# Tuning a nanobody against a clostridial Spo0A domain protein

The target is a sporulation initiation factor Spo0A C-terminal domain-containing protein from Clostridia: MNIVDRIYDALKTLGIRRTYKGYYYVADAVYLVMSDASMLLYISKDLYPKVARMHDTSINCVERNIRTIVSSCWQSEYVKNLELMAGIPLYRKPTSGEFIDILSSYLLVKRA

The starting binder is a 118-residue nanobody: QVQLQESGGGLVQAGGSLRLSCAASGTDSRIWAYGWYRQAPGKERELVAGIARFGRPVYADSVKSRFTISRDNAKNTVYLQMNSLKPEDTAVYYCAALDEGDDEFSYWGQGTQVTVSS

Structure prediction before any mutation:
């Protein structure tokens, strides 16, 4: 299974549906971070601008739609799966950056 | 407001080791990444190492394999283990923290001097 398919499977496990704008934004963000972890240190300067360019949209649109996905997951029955991916309990809603970090780190460990 | 306090700097002979520590205090539940930066006289400040909460560490090429960044989330502390030090590593080392939503590191320590003599 290629890496993109594994990203989509992880999003499915978190109850995230492909019918909305943020689905492909977060998938591409996770892919980029898996390729270059330094992008986690420059989310607003590097990561979100690159995702926005890939989708011909604004940085603000990317940020808002990813944040909406994180909030939806946090309020859902699937939040337990996010904790399993993180490997620790989550006592508060993760930031969008933390969410991308959790998924990208999880997928890299499973590959090894 | 997050406050960062570095310790562990000093004078060391080439080939030696130092361990820098940076303790974060305040309401810091939103700190998701730490970085160590350094600035030598007449040079621009550069990222030496960085680490997100769950991600793998990243390093500047000049320090790869010699330096190790780690974090202890229970103590809100980030460390930089510096081995095989070279005179070129002489700089002021700054701890930095990245809050979610910022496009740059927004919290900075005062800096700690590291001097490597030949």
């Amino acid at each position: 299974m290629n890496i993109v398919d594994r990203i989509y499977d992880a999003l499915k496990t978190l109850g995230i549906r492909r019918t909305y704008k943020g689905y492909y934004y977060v998938a591409d963000a996770v892919y980029l971070v898996m390729s270059d972890a330094s992008m986690l240190l420059y989310i607003s300067k590097d990561l979100y601008p690159k995702v926005a360019r890939m989708h011909d949209t604004s940085i603000n649109c990317v940020e808002r739609n990813i944040r909406t996905i994180v909030s939806s997951c946090w309020q859902s029955e699937y939040v337990k799966n996010l904790e399993l991916m993180a490997g620790i309990p989550l006592y508060r809603k993760p930031t969008s950056g933390e969410f991308i970090d959790i998924l990208s780190s999880y997928l890299l460990v499973k590959r090894a | 407001q997050v406050q960062l306090q570095e310790s562990g700097g000093g004078l060391v002979q080439a080939g030696g080791s130092l361990r820098l520590s940076c303790a974060a205090s305040g309401t810091d539940s939103r700190i998701w990444a730490y970085g160590w930066y350094r600035q030598a006289p007449g040079k621009e400040r550069e990222l030496v190492a960085g680490i997100a909460r769950f991600g793998r560490p990243v390093y500047a090429d000049s320090v790869k394999s010699r330096f190790t960044i780690s974090r202890d989330n229970a103590k809100n502390t980030v460390y930089l283990q510096m081995n095989s030090l070279k005179p070129e590593d002489t700089a002021v080392y700054y701890c930095a923290a990245l809050d979610e939503g910022d496009d740059e590191f927004s919290y900075w320590g005062q800096g700690t001097q590291v001097t490597v003599s030949s």

The site is largely helical. The nanobody's CDR2 lies against target D101, with binder F54 reaching target I88 and I102. CDR3 covers target L41, S44 and K45, while CDR1 runs near the target loop carrying R92. Numbering is sequential along each chain and follows no antibody scheme.

None of these binders has been made or assayed; structures and outcomes alike are computed. Each variant is built on the best design so far, the incumbent.

## 1. S29Y+E100R

One would expect S29Y+E100R to bind more tightly than the starting design. In CDR1, Y29 rests against target R92, where serine had no steady partner. In CDR3, R100 trades glutamate's contact with target T95 for a salt bridge to target E98 and a hydrogen bond to the target K93 backbone, despite lying against positively charged target R92. Either mutation could be responsible, and both are kept.

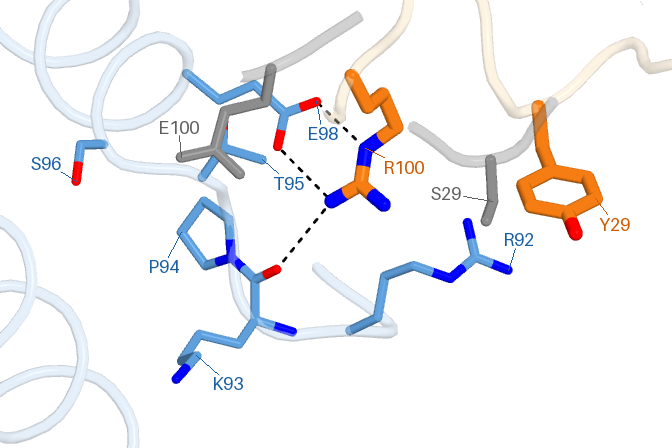
S29Y and E100R near target R92, K93, T95 and E98, with old side chains gray, new ones orange and target residues blue. Only one of the repeated predictions is pictured each time, with dashes for its possible hydrogen bonds; the description keeps to bonds found in a majority of the models.

## 2. W32I+F54Y

The predicted affinity of W32I+F54Y comes out far behind the incumbent's. Binder W32 had spanned target L40, I43 and E98, and binder F54 had nestled among target A86, I88 and I102. The variant cannot be placed reliably, so contacts cannot apportion the blame. The pair is dropped.

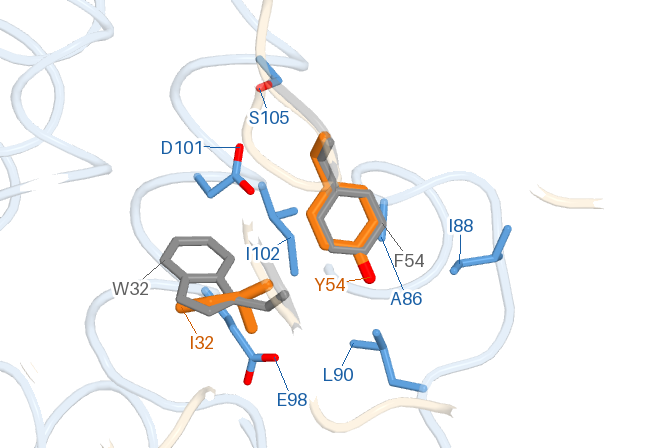
W32I and F54Y with target A86, I88, E98 and I102.

## 3. W32I+G101D

According to the structural model, W32I+G101D increases binding. Of the tryptophan's broad footprint, I32 retains only target E98, and the binder's new D101 finds no steady partner. Elsewhere, binder R53 gains a backbone hydrogen bond with target D101, and binder R100 meets target T95, so the benefit may be indirect. Both mutations carry forward.

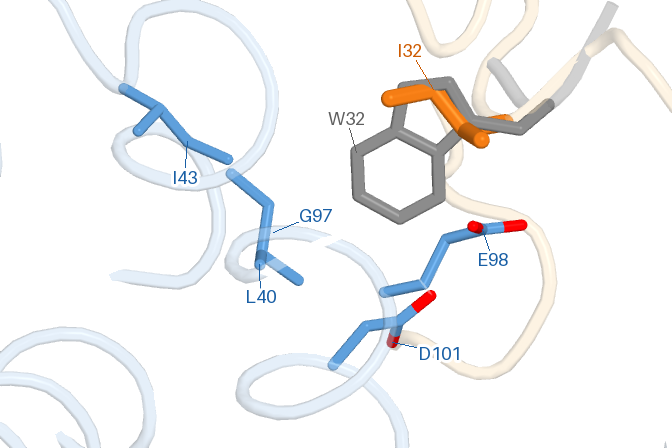
W32I beside target L40, I43, E98 and D101.

## 4. F105I

F105I is predicted to make the nanobody bind much worse. The CDR3 phenylalanine had lain against target L41; with isoleucine, no dependable binding arrangement emerges. A shorter, branched side chain probably cannot replace the flat ring, and F105 stays.

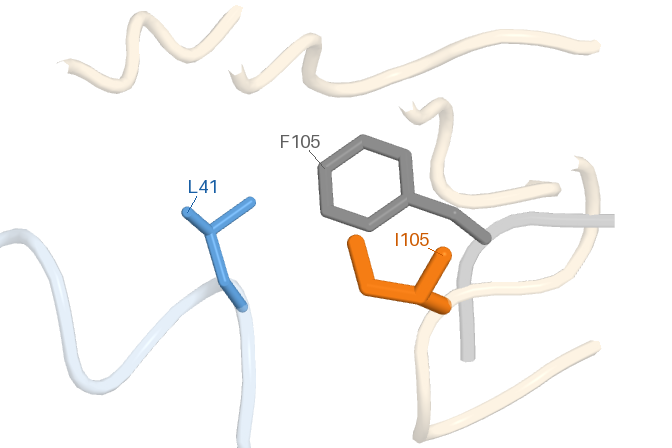
F105I next to target L41.

## 5. R30S+A52W

R30S+A52W would be expected to bind far more weakly than the incumbent. Binder R30 had only grazed target R92, while binder A52 sat against target L40. Crowding by tryptophan is plausible, but the complex is too uncertain to show it, and neither mutation is isolated. Both are discarded.

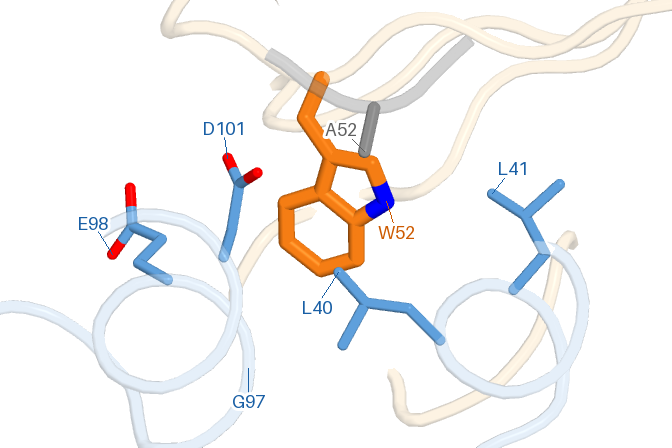
A52W among target L40, L41, E98 and D101.

## 6. R56L+P57L

Set against the incumbent, R56L+P57L comes out ahead in computed affinity. Where R56 skimmed target A37 and L108, L56 settles against target V33, A37 and L40 and makes backbone hydrogen bonds with target D101 and S105. Binder L57 only brushes target A37, while binder F54 adds target L90 and E98. Leucine suits this nonpolar patch, and losing proline may let CDR2 reseat, although binder A52 and G55 give up contacts. Both mutations are kept.

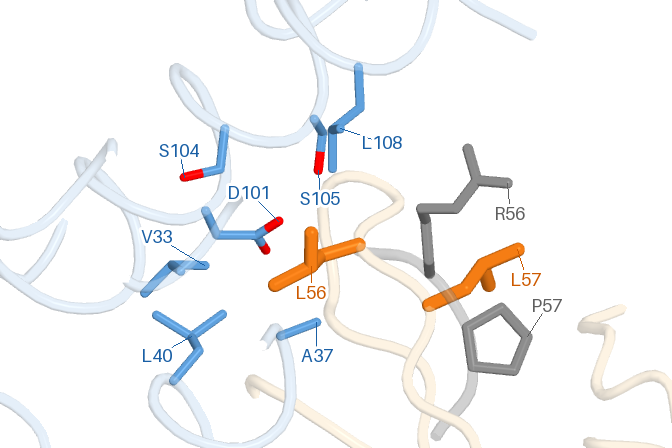
R56L and P57L with target V33, A37, L40, D101 and S105.

## 7. R100K

In the model, R100K strengthens binding. Lysine gives up arginine's contacts with target K93, T95 and E98, salt bridge included, and leans on target R92. Meanwhile binder Y29 gains contact with target Y91 and a backbone hydrogen bond with target R92, and binder A52 meets target D101. These adjustments may outweigh the losses. K100 joins the incumbent.

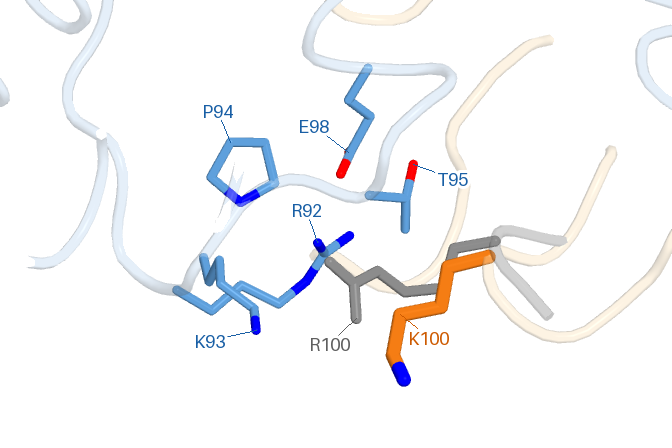
R100K near target R92, K93, T95 and E98.

## 8. G55D+D103R

The prediction for G55D+D103R is much worse binding. Binder G55 had lightly touched target D101 and S105, and binder D103 had hydrogen-bonded to target S44. An aspartate beside target D101 could be repelled, but with no trustworthy placement and both positions changed, that remains conjecture. Neither is retained.

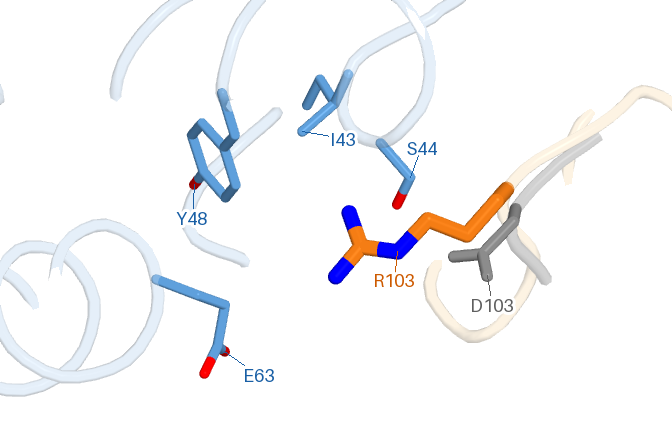
D103R, laid onto the earlier design's pose, near target I43, S44, Y48 and E63.

## 9. R53W+F105K

One would expect R53W+F105K to hold the target far more weakly. W53 keeps the backbone hydrogen bond with target D101 but loses arginine's salt bridge to target E98, and K105 lets go of target L41. Binder Y29 also loses target Y91 and R92. Either mutation could be costly, and the incumbent stands.

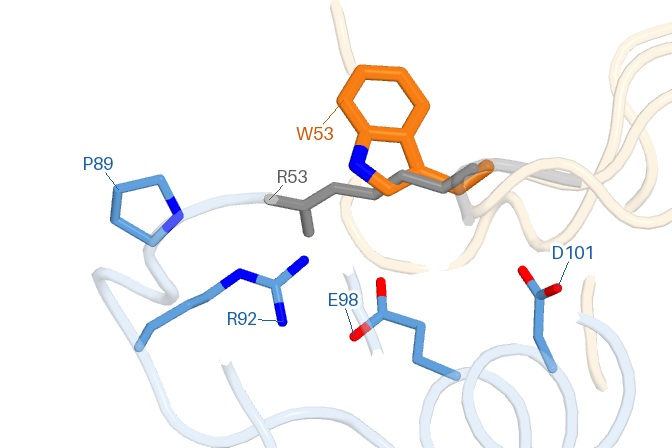
R53W among target P89, R92, E98 and D101.

## 10. R53K

The modelled affinity of R53K falls far behind the incumbent's. Lysine preserves both the salt bridge to target E98 and the backbone bond with target D101, so local contacts explain little. However, binder Y29 and A52 lose their contacts, suggesting that arginine supports the surrounding arrangement in a way charge alone cannot. R53 stays.

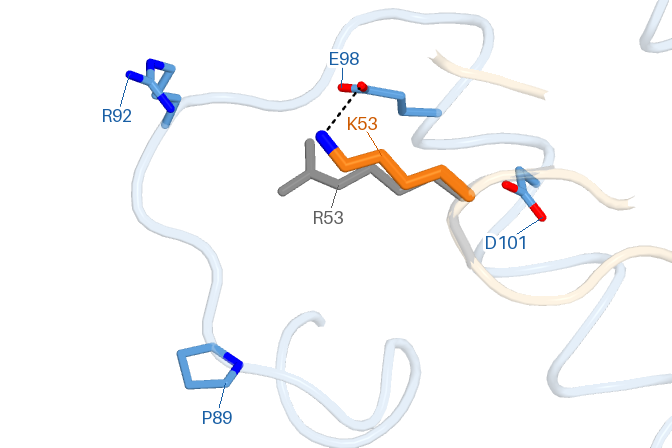
R53K with target P89, R92, E98 and D101.

## 11. Y29L+L57F

According to the model, Y29L+L57F decreases binding. L29 keeps the backbone bond with target R92 but loses target Y91, and F57 engages target A37 no more than leucine did. Binder A52 and L56 also shed contacts. The lost aromatic contact or a disturbed CDR2 could account for this, and both mutations are dropped.

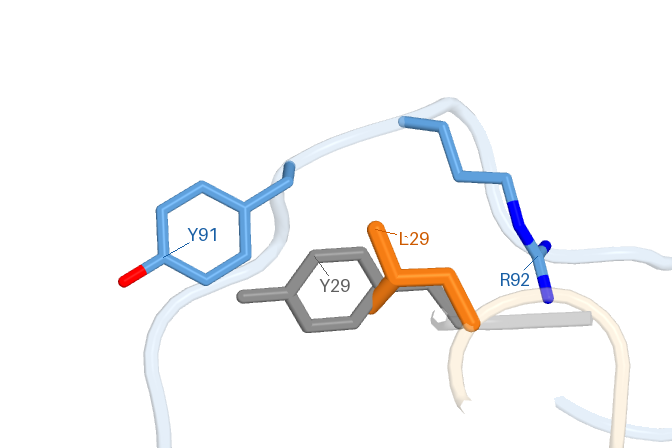
Y29L beside target Y91 and R92.

## 12. F105W

F105W is computed to make the nanobody bind much worse. Tryptophan still lies against target L41, and the only contact lost is between binder A52 and target D101, which hardly explains so large a drop. Perhaps the position needs phenylalanine's particular shape. F105 remains.

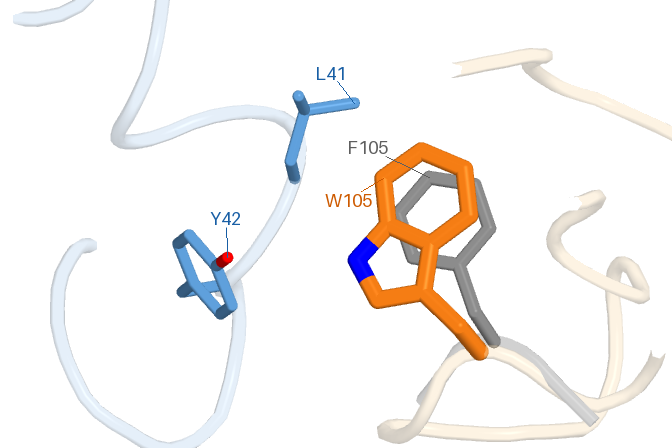
F105W beside target L41 and Y42.

## 13. A52T

A52T is expected to bind more tightly than the incumbent. Threonine keeps alanine's contact with target D101 and adds a hydrogen bond to it; a small hydroxyl-bearing side chain probably suits that carboxylate. Binder L56 trades target V33 and L40 for contact with target S104 and S105, and loses its backbone bond with target D101. T52 carries forward.

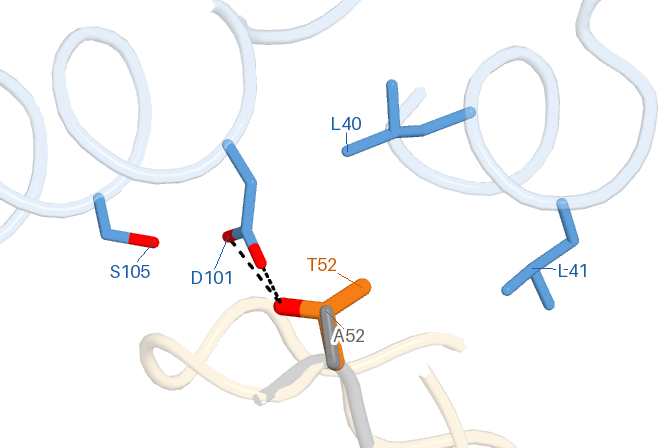
A52T with target L40, L41, D101 and S105.

## 14. F54Y

In predicted affinity, F54Y comes out about even with the incumbent. The ring keeps the same neighbours and adds a hydrogen bond to target E98, perhaps offset by binder R53 losing its backbone bond with target D101. F54 stays. Since W32I has also been tolerated, the earlier W32I+F54Y result seems to depend on the pairing or its background.

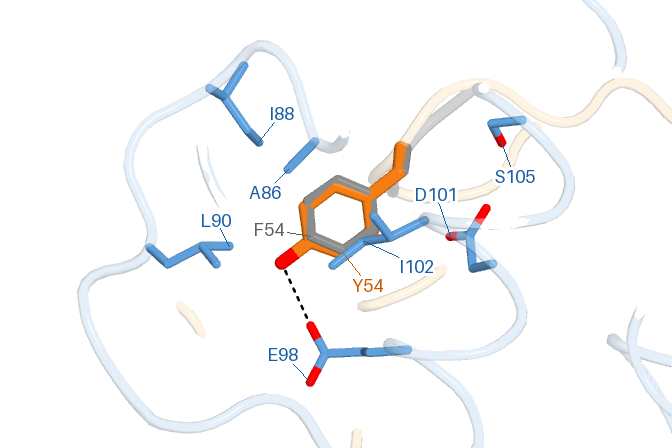
F54Y among target A86, I88, L90, E98 and I102.

## 15. T52V+F105I

The model has T52V+F105I sharply decreasing binding. V52 touches target L40 and D101 but lacks threonine's hydrogen bond, I105 makes no steady contact, and binder Y29 loses its hold on the target loop. F105I alone was already very damaging, so valine's share is unknown. Neither is kept.

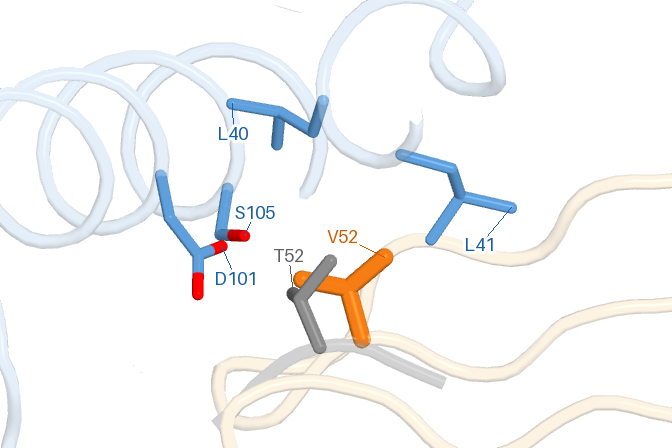
T52V near target L40, L41, D101 and S105.

## 16. G50E+F54I

G50E+F54I makes for a much worse binder in the prediction. Binder G50 had just grazed target L41, while binder F54 covered the patch around target I88, L90 and I102. No convincing complex emerges. A charge beside target L41 or the missing ring could each be responsible, and the incumbent stands.

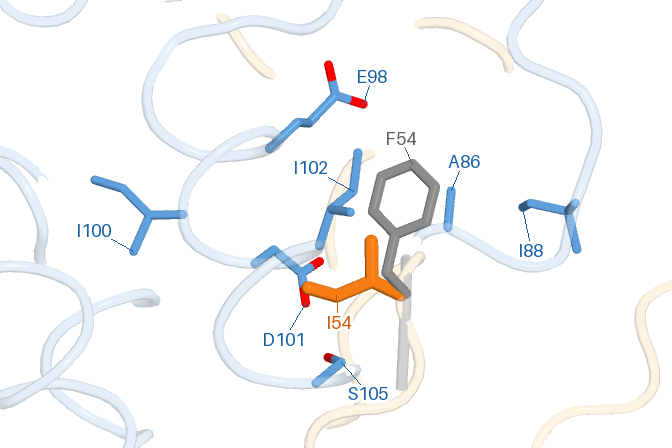
F54I, laid onto the earlier design's pose, among target A86, I88, E98 and I102.

## What this target wants

The best design overall is variant 13, carrying S29Y+W32I+A52T+R56L+P57L+E100K+G101D: QVQLQESGGGLVQAGGSLRLSCAASGTDYRIIAYGWYRQAPGKERELVAGITRFGLLVYADSVKSRFTISRDNAKNTVYLQMNSLKPEDTAVYYCAALDKDDDEFSYWGQGTQVTVSS

It is predicted to bind far better than the starting nanobody, and its interface is modelled with confidence.

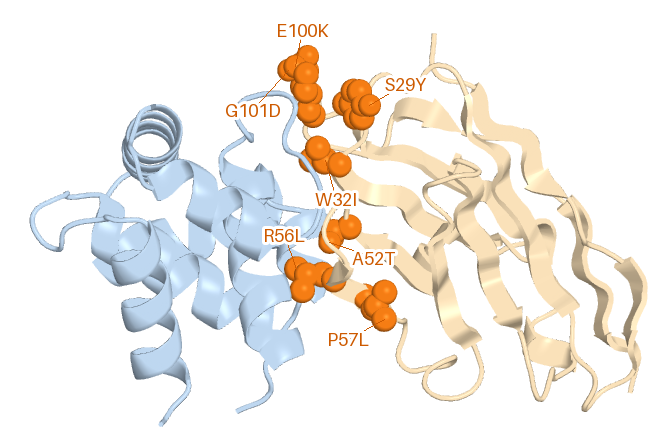
The whole final complex, with the target pale blue, the binder pale orange and side chains that differ from the start as orange spheres.

The predictions favor a CDR2 fitted around target D101. On the binder, that means a small hydrogen-bonding threonine at 52, arginine at 53 facing target E98, and phenylalanine or tyrosine at 54 over target I88, L90 and I102. Leucines at binder 56 and 57 are favored as a pair, with 56 making most of the contact.

Outside CDR2, they favor phenylalanine at binder 105 against target L41, lysine over arginine at binder 100, and probably tyrosine at binder 29 beside target Y91. Binder Y37, D103 and E104 supply polar contacts to target Y42, S44 and K45, though none is probed alone.

The clearest things to avoid on the binder are isoleucine or tryptophan at 105 and lysine at 53, however conservative they look. Bulk at 52, acids at 50 or 55 and arginine at 103 are also suspect, but only on the evidence of paired mutations.